The target was the tail assembly chaperone of Ronaldovirus, or possibly one domain of it. Its site was largely helical, with a hydrophobic stretch lying between an acidic patch and a loop bearing a tryptophan.

Target sequence: MHIITFREADGSVVNHGDTLVDFRGDEATFVSASRPMDSCRSGKVVTNREGMTWSHESYDNVFDCAAVDIDDPEAKLLVAQRYGQDSKVFEALSRAIDAQMTAELQKLLYSNPWATE

Starting design, a 90-residue minibinder: GPMMEIAERWLARGRLTPRQREALRQLAQHLFDYHDRLMATAAPGDRALANKLFFDRFNKQMKILMARFGVKPGDFDLEGLIRELEREAQ

Computed backbone of the complex, before any changes:
Amino acid sequence: MHIITFREADGSVVNHGDTLVDFRGDEATFVSASRPMDSCRSGKVVTNREGMTWSHESYDNVFDCAAVDIDDPEAKLLVAQRYGQDSKVFEALSRAIDAQMTAELQKLLYSNPWATE
Amino acid sequence: GPMMEIAERWLARGRLTPRQREALRQLAQHLFDYHDRLMATAAPGDRALANKLFFDRFNKQMKILMARFGVKPGDFDLEGLIRELEREAQ
Repeated sequence: MHIITFREADGSVVNHGDTLVDFRGDEATFVSASRPMDSCRSGKVVTNREGMTWSHESYDNVFDCAAVDIDDPEAKLLVAQRYGQDSKVFEALSRAIDAQMTAELQKLLYSNPWATE
Repeated sequence: GPMMEIAERWLARGRLTPRQREALRQLAQHLFDYHDRLMATAAPGDRALANKLFFDRFNKQMKILMARFGVKPGDFDLEGLIRELEREAQ
């Protein structure tokens, strides 16, 4: 499982410590994604709010973001259905999946004795 | 599986070095393992879209790896491979 959280507006990745803004305009600091989206439910994110001593869990759409498990074989299908194939989330997810696969495959190939050719 | 058998035929016909052939074979096998999981979980009504998205990814990933390993477009008919795989996935 590898959950990446994408901002809906531009597809940028939400990293630990980044500021999120909810639908009321209130700010929170992103801690992690606790659950990816699936066919039935939105994903969940954990945030710290100003003045609070503990973290809160909220649905990702509260902050206009999408928590996606990029190891999920249905990830692109789910994002395409919810946001459309032309969405920034879909474009960003596609790039993340392509990059992960290319890197993993390159590691496998570099570990073989092909370097002597 | 049947998709990997198709890929092996196309790879054997390509003008590929052993390293290039093995790289493309490994990527194809990884992508077909992913495709198997996708087909096992996707609802019947979603399969056409799932396949379209898969083959868009397959095309893109194969092109990236071909460029990285110096495979020229004339050395391997990726379009022909994809057409045959699309027919098999139906």

The binder met the site mainly through its second and third helices. Each candidate made one substitution in the best design so far and was compared with it. Nothing was measured experimentally; all structures and binding effects were computational predictions.

L53P left the binder weaker in the prediction. In the third helix, Leu53 had rested against the target's Lys76, Gln85 and Phe90, whereas the proline candidate could not be placed reliably. Proline lacks a backbone amide hydrogen and may have disrupted the helix. Leucine was retained.

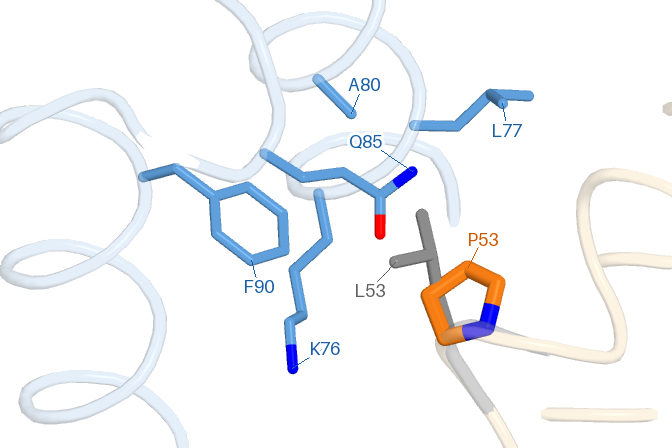
L53P laid onto the earlier design's pose, with the old side chain gray, the new one orange, and target Lys76, Gln85 and Phe90 blue. Only one of the repeated predictions is pictured each time, with dashes for its possible hydrogen bonds; the discussion ignores those that don't recur across predictions.

T41K appeared to boost predicted binding greatly. In the second helix, Thr41 had hydrogen-bonded to the target's Glu74. Lysine formed a salt bridge with target Asp72 while lying against Pro73 and Glu74. Its reach and positive charge probably suited this acidic patch, outweighing the loss of hydrogen bonds to Glu74 from both the threonine and the backbone of binder Ala42. This candidate became the best design so far.

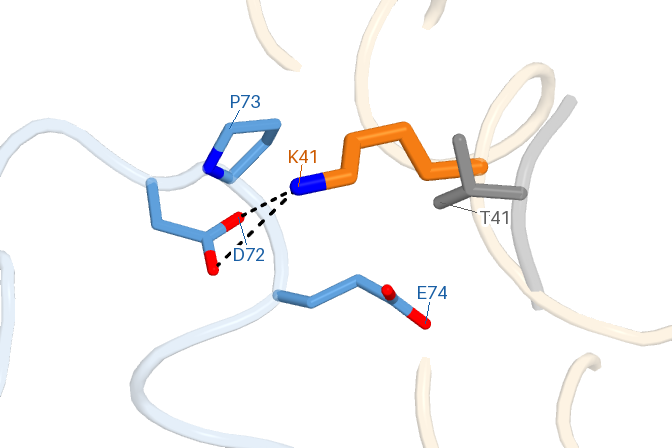
T41K beside target Asp72, Pro73 and Glu74.

For K60Y, the computed verdict was strongly destabilizing for binding. Lys60, in the binder's third helix, had formed a salt bridge with target Asp98. Tyrosine gave no dependable model of the complex, plausibly because a bulky neutral ring could not replace that charge pairing. Lysine stayed.

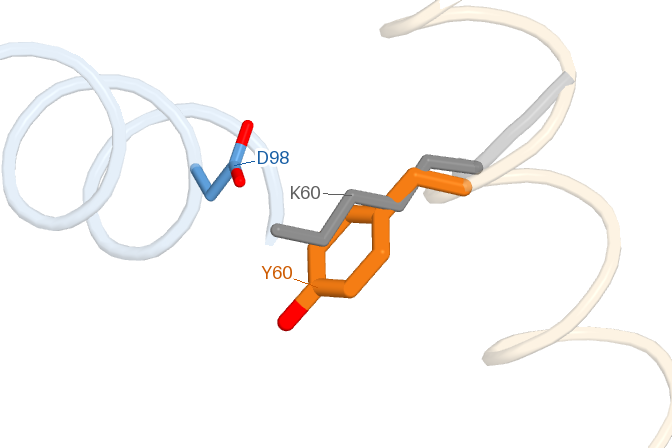
K60Y beside target Asp98.

L38K produced a much weaker predicted binder and was set aside. Leu38, in the second helix, had lain against target Pro73 and Glu74, and with lysine the binding arrangement became uncertain. Although acidic residues were close, this position seemed to need a nonpolar surface against the proline ring.

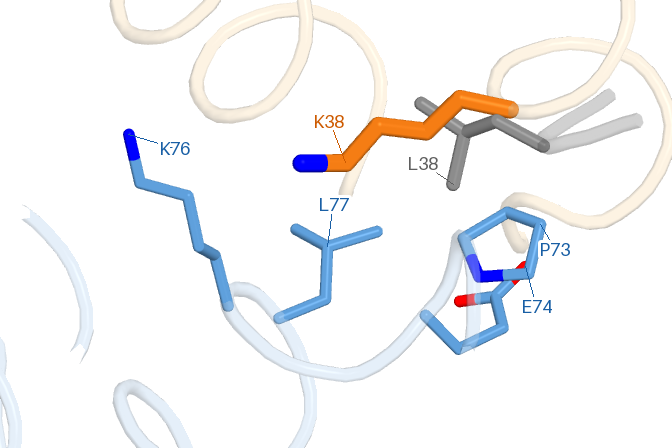
L38K with target Pro73, Glu74, Lys76 and Leu77.

In the calculations, L53F appeared to be neutral. Phenylalanine preserved leucine's contacts with target Gln85 and Phe90 and added Lys76, Leu77 and Ala80. Other contacts came and went, and the hydrogen bond from binder Gln61 to target Asp98 was lost, so gains and losses may have cancelled. Leu53 was kept.

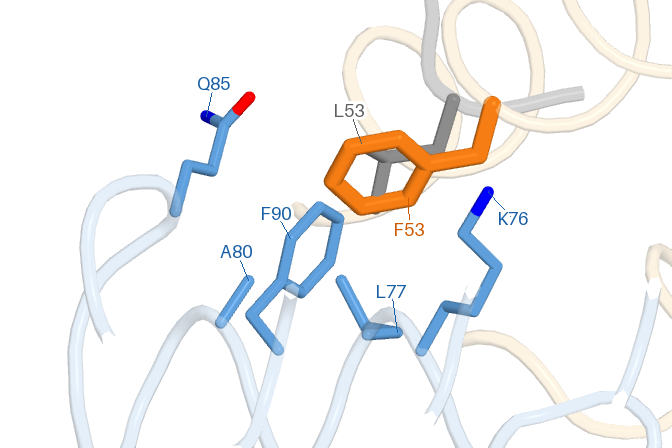
L53F among target Lys76, Leu77, Ala80, Gln85 and Phe90.

K41H was predicted to destabilize binding severely. Histidine still touched target Glu74 but gave up the salt bridge to Asp72 and the contact with Pro73. Being shorter and mostly uncharged at neutral pH, it was probably a poor stand-in for lysine, which remained.

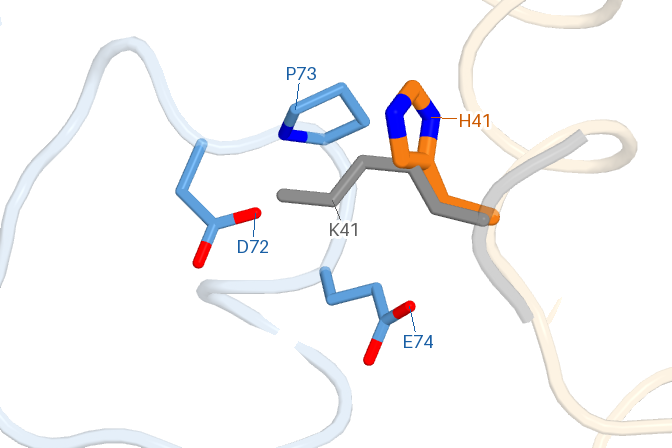
K41H beside target Asp72, Pro73 and Glu74.

R19L left an about equally good binder in the model. Arg19, in the second helix, had only grazed target Trp114, Ala115 and Glu117, while leucine settled against the tryptophan. This hydrophobic contact at the edge of the site brought no clear advantage and was not carried forward.

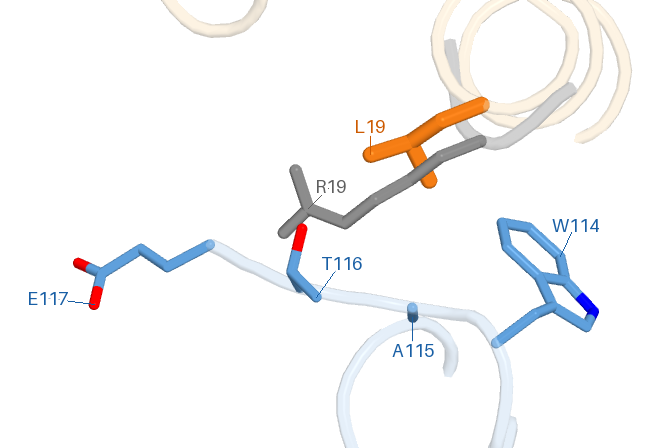
R19L near target Trp114, Ala115, Thr116 and Glu117.

R37A appeared to improve computed binding. Both arginine and alanine at this second-helix position touched target Pro73, and binder Lys41 lost its own contact with that proline, so the contacts did not explain the gain. Alanine's strong preference for helices may have helped. The candidate became the best design so far.

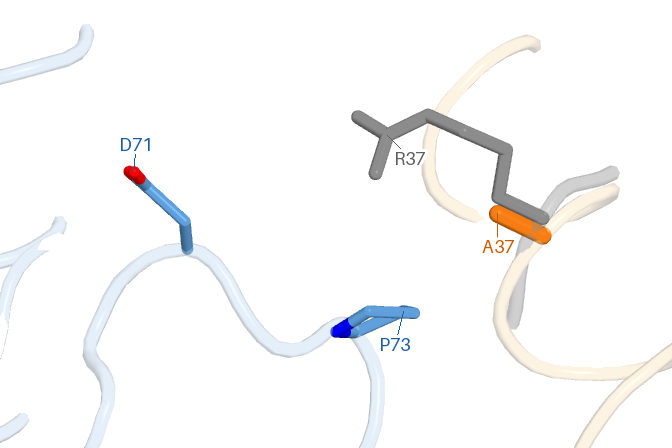
R37A near target Asp71 and Pro73.

The prediction for K41N was a large loss of binding stability, and lysine again stayed. Asparagine maintained contact with target Glu74 but could not form the salt bridge with Asp72. Threonine, histidine and asparagine had all touched Glu74, which suggested that lysine's advantage lay in the charge pair.

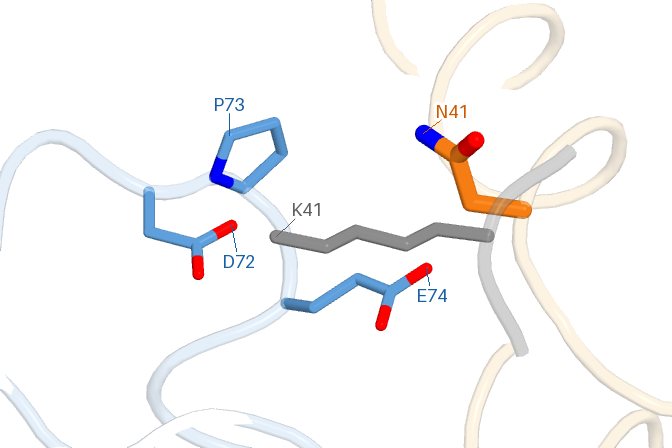
K41N beside target Asp72, Pro73 and Glu74.

L53W made the binder far weaker by prediction and was discarded. Leucine had contacted target Gln85 and Phe90, but no trustworthy placement emerged with tryptophan. Since phenylalanine had been tolerated, the larger double ring probably exceeded the available space.

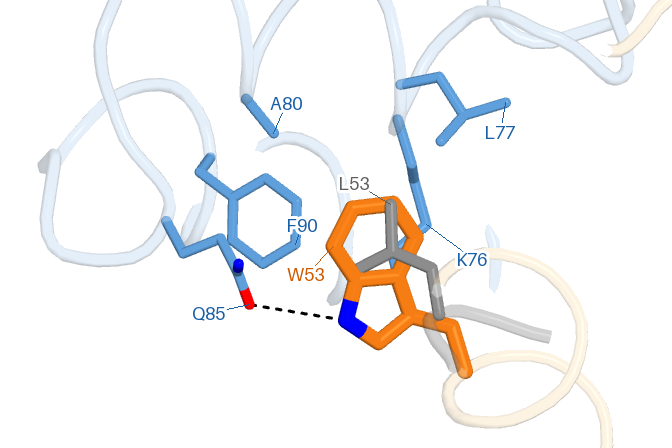
L53W among target Lys76, Leu77, Ala80, Gln85 and Phe90.

E22T appeared to have little effect on modelled binding. Glu22, in the second helix, had brushed target Asn112, whereas threonine leaned on Trp114. As at binder position 19, a new contact with this loop seemed to count for little, and glutamate was retained.

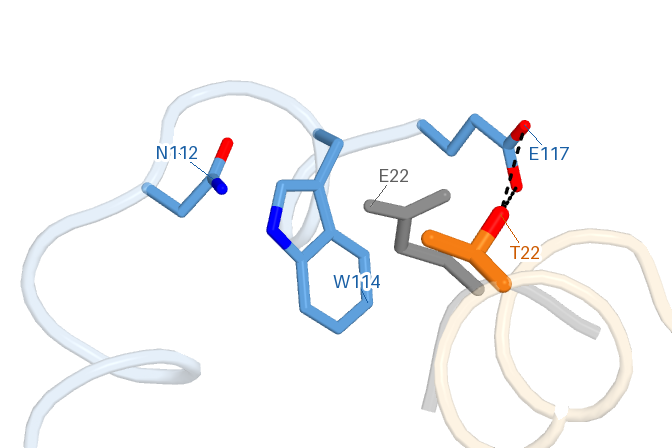
E22T near target Asn112, Trp114 and Glu117.

L38N was computed to be highly destabilizing for binding. Leucine had covered target Pro73 and Glu74, and the asparagine candidate could not be positioned with confidence. A charged and a neutral polar residue had now fared alike, strengthening the inference that hydrophobic packing mattered here. Leu38 stayed.

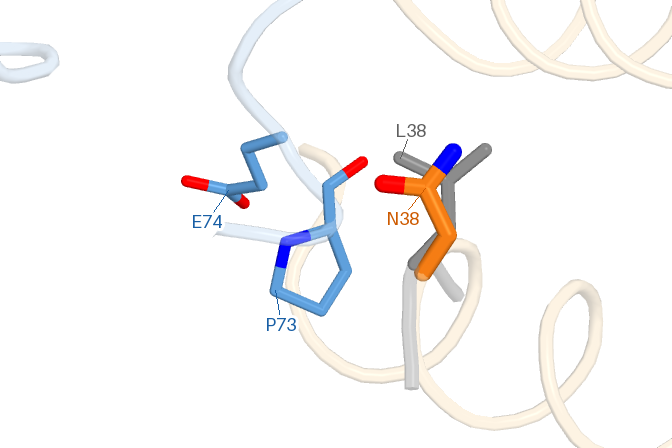
L38N beside target Pro73 and Glu74.

A42G left a much weaker predicted binder and was not adopted. Ala42, in a binder loop, had made only glancing contact with target Glu74 and Leu77. Glycine kept just the former, and binder Asp46 also lost contact with Leu77, though it no longer sat close to the like-charged Glu74. These small changes hardly explained so large an effect; glycine may have loosened the loop between the two binding helices.

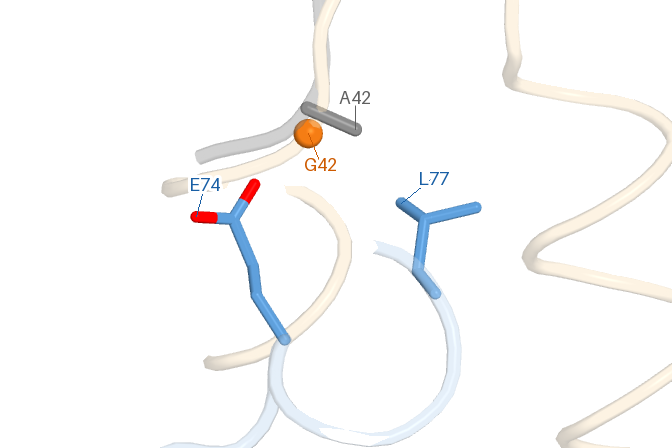
A42G near target Glu74 and Leu77.

According to the model, R57L appeared to strengthen binding. In the third helix, Arg57 had lain against target Met101, whereas leucine met Ile97. Binder Tyr34 now reached Met101, and binder His30 gained packing and a hydrogen bond with target Glu104. A nonpolar side chain probably suited this hydrophobic stretch better, although the adjustments elsewhere may have contributed. This became the best design so far.

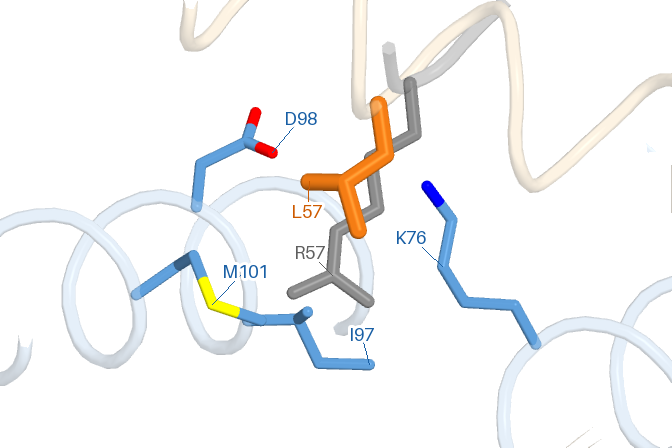
R57L with target Lys76, Ile97, Asp98 and Met101.

L53F, made again in this new background, was predicted to be neutral for binding. Leucine already reached target Lys76, Leu77, Gln85 and Phe90, and the ring added only Ala80. Leucine apparently filled the space well enough and was kept.

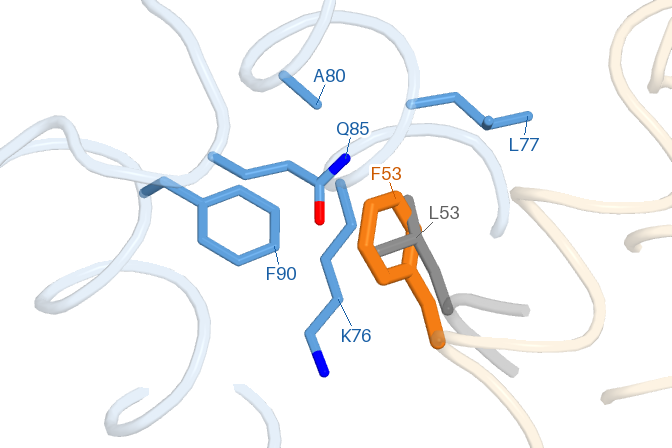
L53F among target Lys76, Leu77, Ala80, Gln85 and Phe90.

E22L left the binder about as good as before in the calculations. Glutamate and leucine both rested on target Trp114, and a new contact between binder Arg68 and target Gln106 made no evident difference. The substitution was not carried forward.

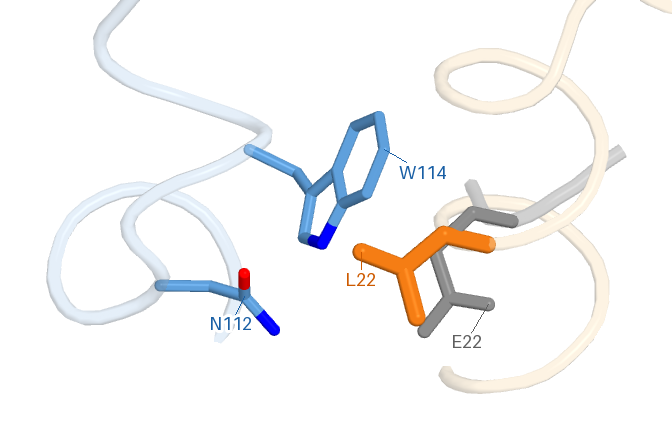
E22L near target Asn112 and Trp114.

The best design overall combined T41K, R37A and R57L. It had a confidently modelled interface and was predicted to bind far better than the start.

Final sequence: GPMMEIAERWLARGRLTPRQREALRQLAQHLFDYHDALMAKAAPGDRALANKLFFDLFNKQMKILMARFGVKPGDFDLEGLIRELEREAQ

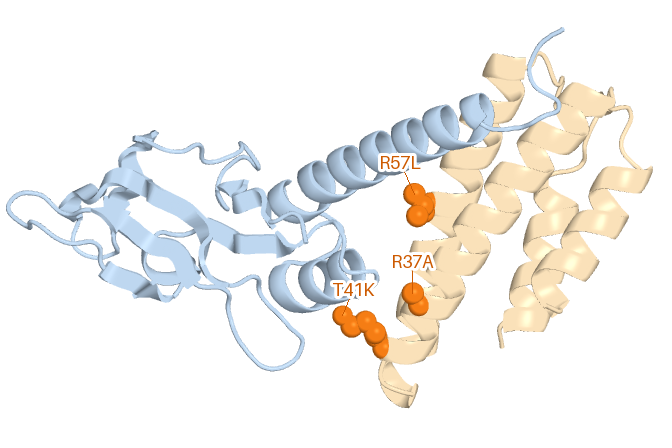
The whole final complex, with the target pale blue, the binder pale orange, and side chains that differ from the start as orange spheres.

Against this target, the predictions favored two lysines on the binder, Lys41 paired with target Asp72 and Lys60 with target Asp98. Between them, they favored nonpolar side chains: Leu38 against target Pro73, leucine or phenylalanine at position 53 against target Phe90, and Leu57 against target Ile97. Alanine was preferred to arginine at binder position 37 and to glycine at 42. The binder's Leu27, Leu31, Leu65 and Phe69 covered target Met101, Leu105 and Leu109, although their importance went untested, while positions 19 and 22 tolerated the substitutions tried. The changes to avoid, by these predictions, were removing either lysine's charge, making position 38 polar, putting proline or tryptophan at 53, and introducing glycine at 42.